User: What surface does this nanobody cover on its target, a bacterial DUF1653 domain-containing protein?

Target sequence: MREVKPNTTWRHFKGATAHVITVAKHSETGEELVIYECTNSENTNHKNGIYARPLDMFLSEVDHDKYPDVKQKYRFELQEIKSVVKK

Starting nanobody: QVQLQESGGGLVQAGGSLRLSCAGSGRTSIINKRAWFRQAPGKEREFVSSIGVYSGSTVYRDSVKGRFTIARDNAANAVYLQMNSLKPEDTAVYYCAARAYEDGSVYWGQGTQVTVSS

Predicted complex (target, then binder):
Amino acid sequence: MREVKPNTTWRHFKGATAHVITVAKHSETGEELVIYECTNSENTNHKNGIYARPLDMFLSEVDHDKYPDVKQKYRFELQEIKSVVKK
Amino acid sequence: QVQLQESGGGLVQAGGSLRLSCAGSGRTSIINKRAWFRQAPGKEREFVSSIGVYSGSTVYRDSVKGRFTIARDNAANAVYLQMNSLKPEDTAVYYCAARAYEDGSVYWGQGTQVTVSS
């Protein structure tokens, strides 16, 4: 089970980057929402900006029937912040 | 195209326990949440409990909190509702449900009868 922590960076399967600000609770429904800043969104339908997405959608798998050429298993995958030279 | 099948309903005396199961089949990878609802004769269907498939977060109707426990087994594509300290007011047909955010769908089982006698 993947945990969504504040100040982490995730890659969306369409190529955008999500910088998680926090996980909030919807005041009317109680649903948990991931609050994130989206960048590098030029290949998506979204502008850069701040968005809210249900936690169970954020953590969900890509629908590979709808997107059969996508290799990424999850809609968002955690990115390492820094990668030192590895060889 | 998700299909759900409930089982485990029956007749039980007040104070007793019962465990419901809901098996899922089909395109279950698109499911984000699983839930239990119930409907007594002449009343509207009401929410009982839910669990996030990916998060594991649970929600309970106030009247069942502390008595009912929802659990999931993602490998078996199943959810369970453990019902303890049952009351006559819990008598209803219990339905499992599954929500897919991607297409806006909600899928329902056929229901299982729970009857709690005095």
């Amino acid at each position: 089970m993947r945990e969504v922590k504040p100040n982490t960076t995730w890659r969306h399967f369409k190529g955008a980057t999500a910088h998680v600000i926090t996980v909030a609770k919807h005041s009317e429904t109680g649903e948990e929402l991931v609050i994130y800043e989206c960048t590098n969104s030029e290949n998506t339908n979204h502008k850069n900006g701040i968005y809210a997405r249900p936690l169970d959608m954020f953590l969900s798998e890509v629908d590979h029937d709808k997107y059969p050429d996508v290799k990424q298993k999850y809609r968002f995958e955690l990115q390492e912040i820094k990668s030192v030279v590895k060889k | 195209q998700v299909q759900l099948q409930e089982s485990g309903g029956g007749l039980v005396q007040a104070g007793g326990s019962l465990r419901l199961s809901c098996a899922g089949s089909g395109r279950t990878s698109i499911i984000n949440k699983r839930a239990w609802f119930r409907q007594a004769p002449g009343k509207e269907r009401e929410f009982v409990s839910s669990i996030g498939v990916y998060s594991g977060s649970t929600v309970y109707r106030d009247s069942v909190k502390g008595r009912f426990t929802i659990a999931r087994d993602n490998a078996a594509n199943a959810v369970y509702l453990q019902m303890n300290s049952l009351k006559p007011e819990d008598t209803a047909v219990y339905y499992c449900a599954a929500r897919a955010y991607e297409d806006g769908s909600v899928y329902w089982g056929q229901g299982t009868q729970v009857t709690v006698s005095s």

Model: It covers a largely acidic patch: the short helix around D56, strand residues E31, E32 and P54, and the loop from S60 to K66, with R75 nearby. Both chains are numbered sequentially, without an antibody numbering scheme. All the structures, and every verdict on whether a swap helps or harms binding, are computed rather than measured.

User: Should a variant with V53→E and S55→F bind worse than the starting design?

Model: Yes, it is predicted to bind far worse. In CDR2, the binder's V53 and S55 both hydrogen bond through their backbones to target D56. S55 also bonds to it through its hydroxyl and rests against target L55. The variant has no reliable pose. Added negative charge and added bulk could each be responsible.

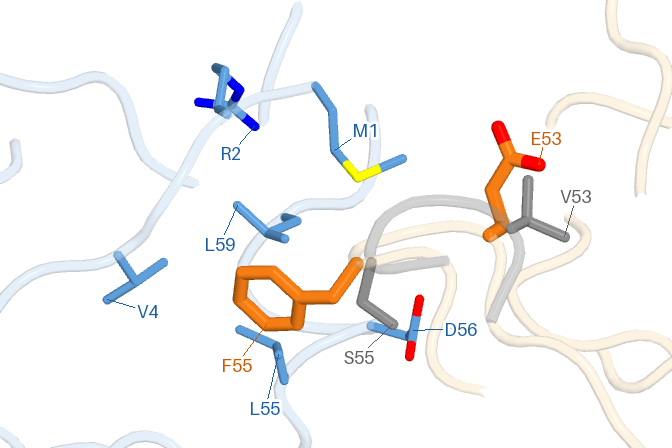
V53→E and S55→F, laid onto the earlier pose near target L55, D56 and L59, with old side chains gray, new ones orange and target residues blue. Only one of the repeated predictions is pictured each time, with dashes for its possible hydrogen bonds; the description keeps to bonds found in a majority of the models.

User: If Y101→F were made, would binding suffer?

Model: Yes, predicted binding suffers. The binder's Y101, in CDR3, hydrogen bonds to target E31 and lies against P54 and M57. Phenylalanine keeps the ring but lacks the hydroxyl, and the pose becomes uncertain, suggesting that this bond helps anchor the loop.

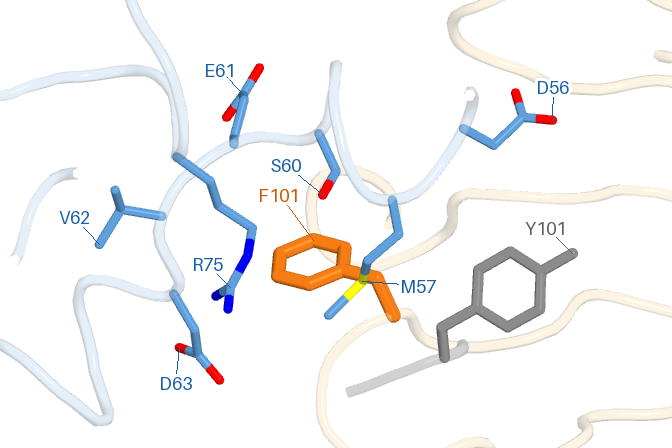
Y101→F, with target residues including D56, M57 and R75.

User: Will the target be bound less tightly after S55→G?

Model: Yes, less tightly in the prediction, and no dependable pose emerges. Glycine removes the hydroxyl that bonds to target D56 and makes the loop more flexible. Being small is apparently not enough here.

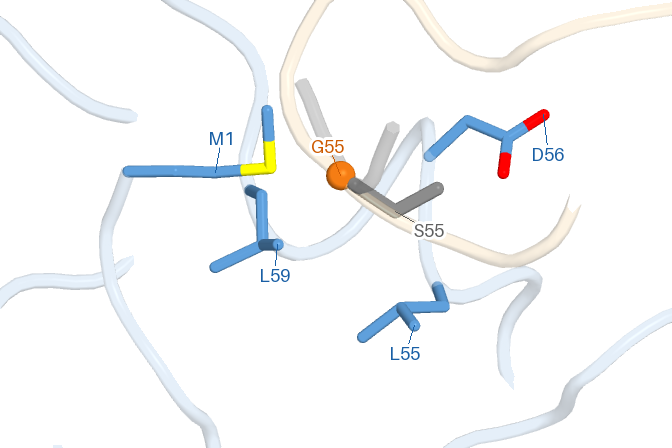
S55→G, with target M1, L55, D56 and L59.

User: Would a variant with S57→Q and V59→I outcompete the starting design?

Model: Yes, it is predicted to. In CDR2, the binder's S57 hydrogen bonds to target E32, while V59 has no lasting contact. The longer Q57 bonds to the backbone of G30 and E32 and lies against E32, and I59 just grazes T29, G30 and E31. Neither swap can be credited alone. Both carry forward in the best design so far.

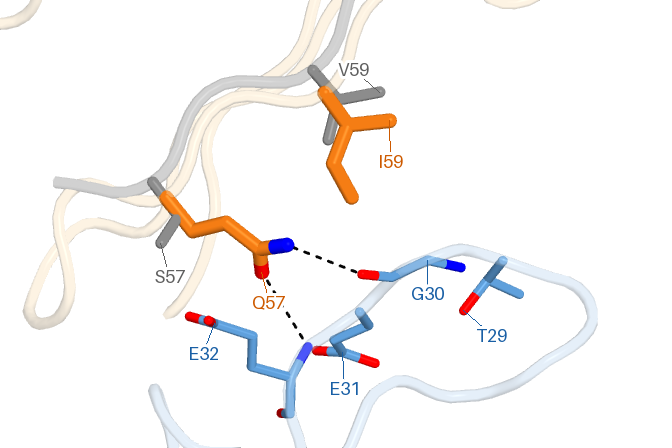
S57→Q and V59→I, with target T29, G30, E31 and E32.

User: Is S55→D likely to strengthen binding?

Model: No, it is expected to weaken it greatly, and the model cannot place the binder with confidence. Serine donates a hydrogen bond to target D56, whereas aspartate would set one carboxylate against another, probably causing repulsion.

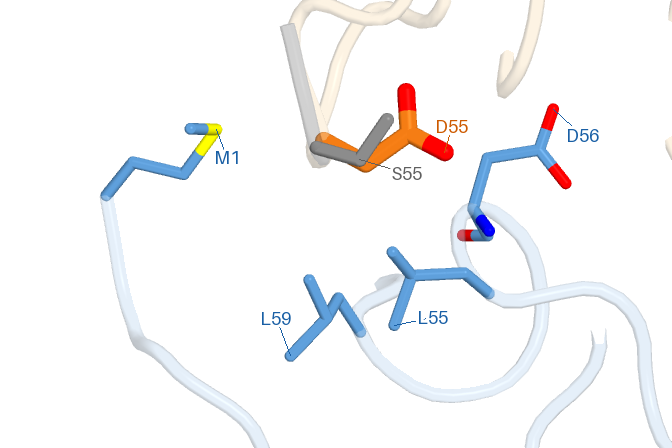
S55→D, with target M1, L55, D56 and L59.

User: Should the Q57→E variant bind worse than the best design so far?

Model: Yes, the prediction is worse. Glutamate keeps the backbone bond and packing at target E32 but loses the bond to G30, and its charge sits near E32 and D56. The binder's K33 gains contact with target E31 without making up the difference. With the shape nearly unchanged, the likely causes are repulsion and the loss of the amide's hydrogen bond donor.

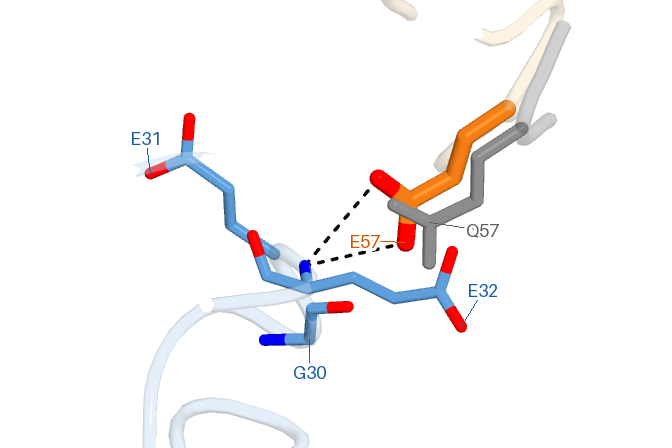
Q57→E, with target G30, E31 and E32.

User: If Y101→P were made, would binding suffer?

Model: Yes, computed binding declines. Proline still touches target M57 but gives up the bond to E31 and the contact with P54. The binder's N32 also loses its bond to the D56 backbone, though its E102 gains one to target Y67. Proline seems too short to do the tyrosine's job, and may reshape the loop.

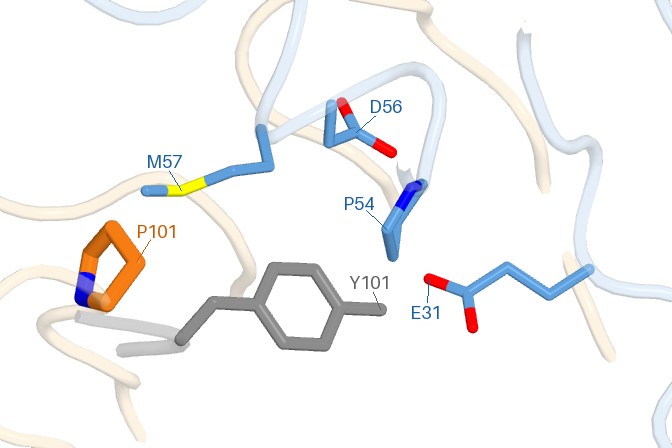
Y101→P, with target E31, P54, D56 and M57.

User: Will the target be bound less tightly after Y54→T?

Model: Yes, far less tightly, as modelled. The binder's Y54, in CDR2, spreads across target L59, S60 and E61 while its backbone bonds to D56. Threonine yields no trustworthy pose, probably because a short, branched side chain cannot cover that surface.

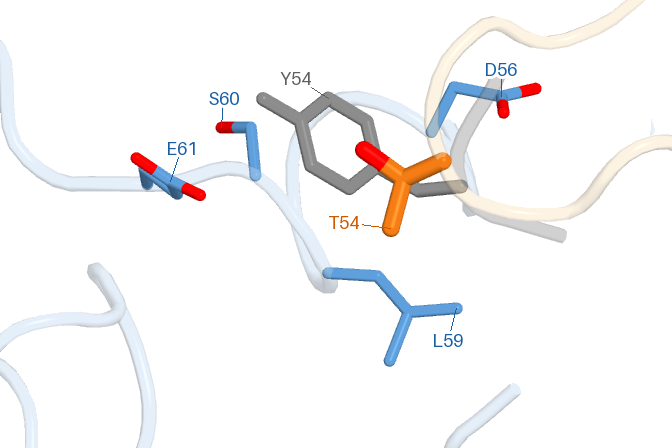
Y54→T, with target D56, L59, S60 and E61.

User: Would the R99→F variant outcompete the best design so far?

Model: Yes, the prediction favors it. Neither residue at this CDR3 position makes a steady contact with the target. Elsewhere, the binder's Y101 gains packing on target E31 and its E102 on M57, while its K33 loses a salt bridge to E31. The contacts give no clear explanation, though the effect may come through the loop's shape. F99 joins the best design so far.

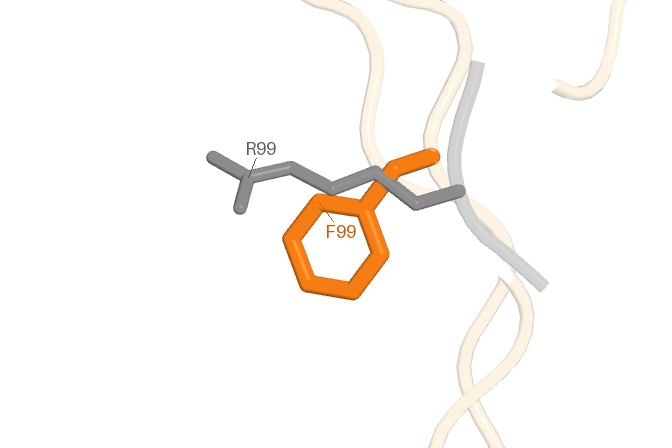
R99→F, with no target residue close enough to be drawn.

User: Is Q57→Y likely to strengthen binding?

Model: No, predicted binding is much weaker. Tyrosine keeps the bond to the target's G30 backbone, packs against G30 and E32, and adds a bond to K25. However, the bond to the E32 backbone goes, and both this position and the binder's I59 lose contact with E31. The rigid ring may fit this strand less well than a flexible amide.

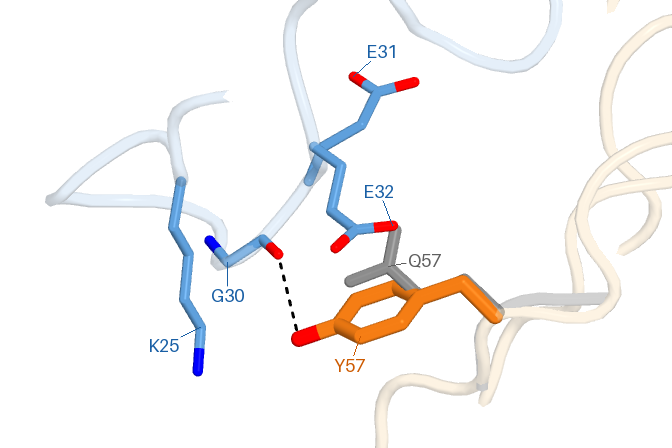
Q57→Y, with target K25, G30, E31 and E32.

User: Should a variant with G52→R and G56→S bind worse than the best design so far?

Model: Yes, far worse by prediction, with no settled pose. Both CDR2 glycines lightly brush target D56, and the binder's G56 also brushes M1. Side chains may crowd this spot or disturb the turn, even where a positive charge looks suitable, but the two effects cannot be separated.

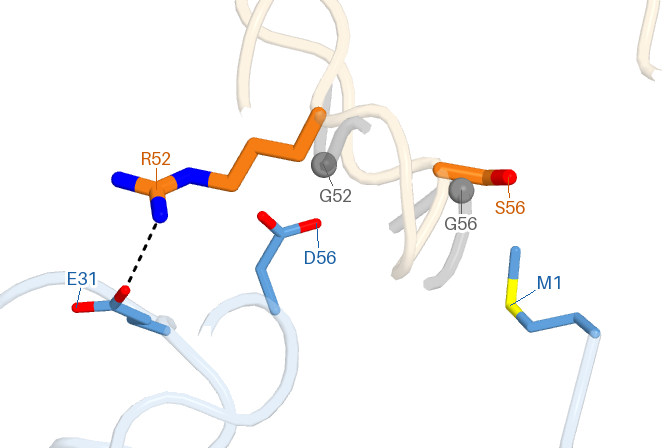
G52→R and G56→S, with target M1, E31 and D56.

User: If Y54→H and Y101→L were made together, would binding suffer?

Model: Yes, it is expected to suffer badly, and the pose is unresolved. Histidine offers a smaller ring to target L59, S60 and E61, while leucine cannot hydrogen bond to E31. Either swap, or both, could account for the loss.

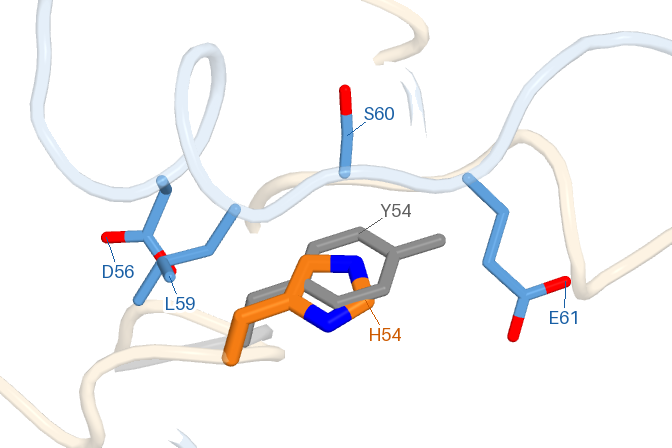
Y54→H, with target D56, L59, S60 and E61.

User: Will the target be bound less tightly after G52→K with Y101→L?

Model: Yes, modelled binding is far weaker, again without a reliable pose. Lysine adds a long side chain where glycine only skims target D56, and leucine removes the ring and hydroxyl that meet E31, P54 and M57. Neither swap appears alone, so their shares are unknown.

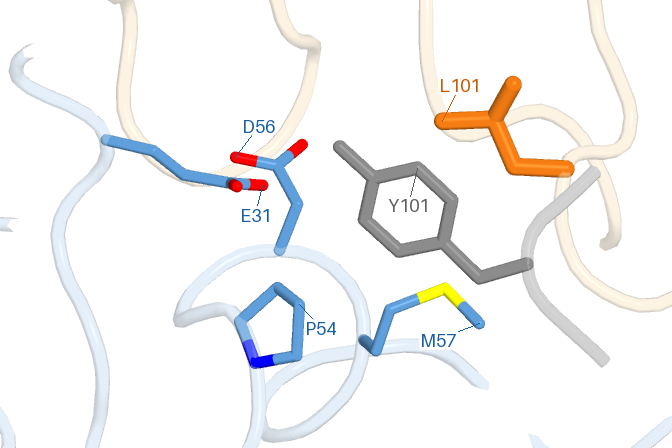
Y101→L, with target E31, P54, D56 and M57.

User: Would the Y101→W variant outcompete the best design so far?

Model: No, it is predicted to lose by a wide margin. Tryptophan keeps contact with target M57 but loses E31 and P54. The binder's N32 trades its bond to the D56 backbone for one to S60, its I30 gains contact with D63, and its E102 leaves M57 and D63. The larger ring seems to shift the interface without replacing the hydroxyl.

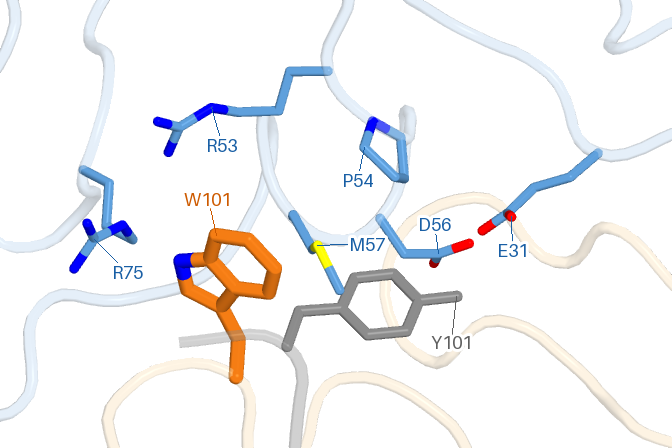
Y101→W, with target residues including E31, P54, D56 and M57.

User: Is S55→M likely to strengthen binding?

Model: No, the prediction is much weaker binding and an uncertain pose. Methionine might seem suited to target L55, but it is bulkier than serine and has no hydroxyl for D56. Together with glycine, aspartate and phenylalanine, this suggests a site that needs a small hydrogen bond donor.

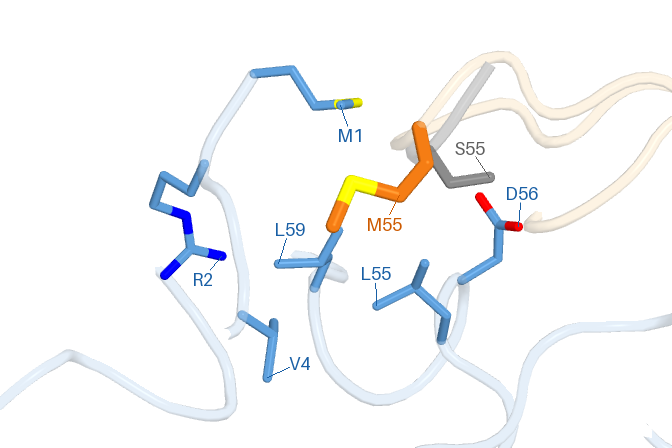
S55→M, laid onto the earlier pose near target L55, D56 and L59.

User: Should the E102→P variant bind worse than the best design so far?

Model: Yes, it is computed to be far worse. The binder's E102, in CDR3, forms salt bridges with target K66 and R75 and touches M57, despite lying near the negative D63. Proline merely grazes R75. The binder's Y101 leaves target E31 for R53 and R75, and its N32 loses the bond to the D56 backbone. Lost charge pairing and a distorted loop probably both contribute.

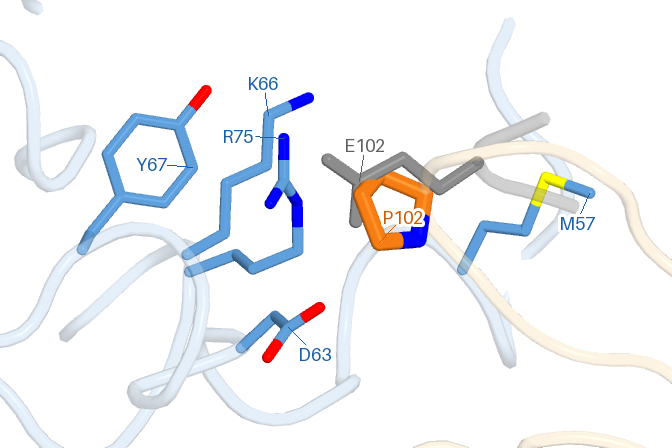
E102→P, with target M57, D63, K66, Y67 and R75.

User: If K33→R were made, would binding suffer?

Model: No, predicted binding improves. The binder's K33, in CDR1, has no steady target contact in the best design so far. Arginine forms salt bridges with target E31 and D56, probably because its longer reach and broad guanidinium group can span these carboxylates. R33 carries forward.

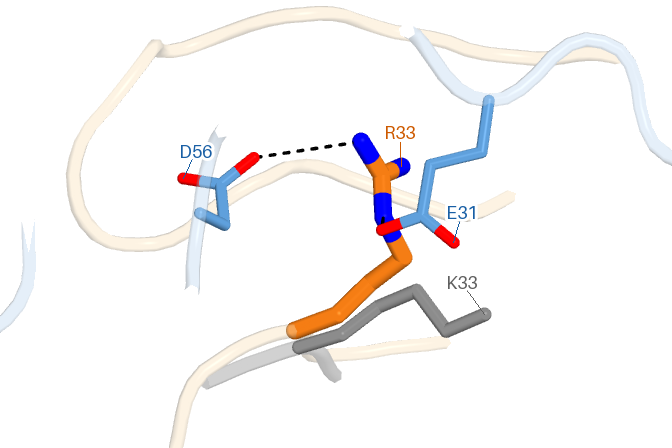
K33→R, with target E31 and D56.

User: Will the target be bound less tightly after Y101→F in this updated design?

Model: Yes, less tightly according to the model. Phenylalanine keeps the packing on target E31, P54 and M57, and the binder's R33 gains packing on D56, but the hydrogen bond to E31 disappears. That points to the hydroxyl itself, so tyrosine stays.

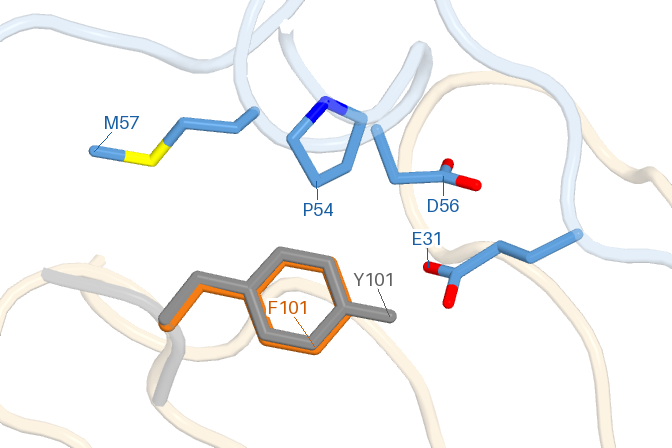
Y101→F, with target E31, P54, D56 and M57.

User: Which design is best overall?

Model: The one combining K33→R, S57→Q, V59→I and R99→F. It is predicted to bind far better than the start, with a confidently modelled interface.

Final nanobody: QVQLQESGGGLVQAGGSLRLSCAGSGRTSIINRRAWFRQAPGKEREFVSSIGVYSGQTIYRDSVKGRFTIARDNAANAVYLQMNSLKPEDTAVYYCAAFAYEDGSVYWGQGTQVTVSS

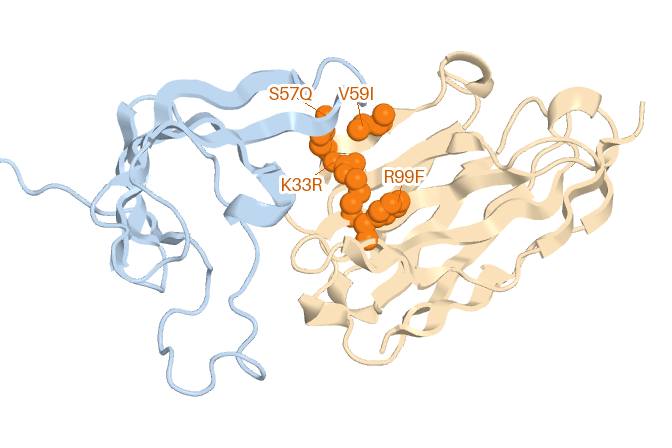
The whole final complex, with the target pale blue, the binder pale orange and side chains that differ from the start as orange spheres.

User: What does this target want from a binder?

Model: The predictions favor a binder that surrounds target D56 and E31 with hydrogen bond donors and well-placed positive charge. On the binder, that means arginine at 33 reaching both, a small serine at 55 bonding to D56, and tyrosine at 101, with its hydroxyl on E31 and its ring on P54 and M57. The binder's N32 and CDR2 backbone complete the hold on D56.

Around that center, they favor tyrosine at 54 over target L59 to E61, a neutral glutamine at 57 along the G30 to E32 strand, accompanied by isoleucine at 59, and glutamate at 102 facing K66 and R75. Phenylalanine at 99 appears to help indirectly. The binder's R27 pairs with target D63 and D65, though no swap tests it.

They disfavor negative charge at 55 or 57, bulky groups at either position, glycine at 55, proline at 102, and every tested replacement for Y54 or Y101. Enlarging the glycines at 52 and 56 also looks risky, although that evidence comes only from paired swaps.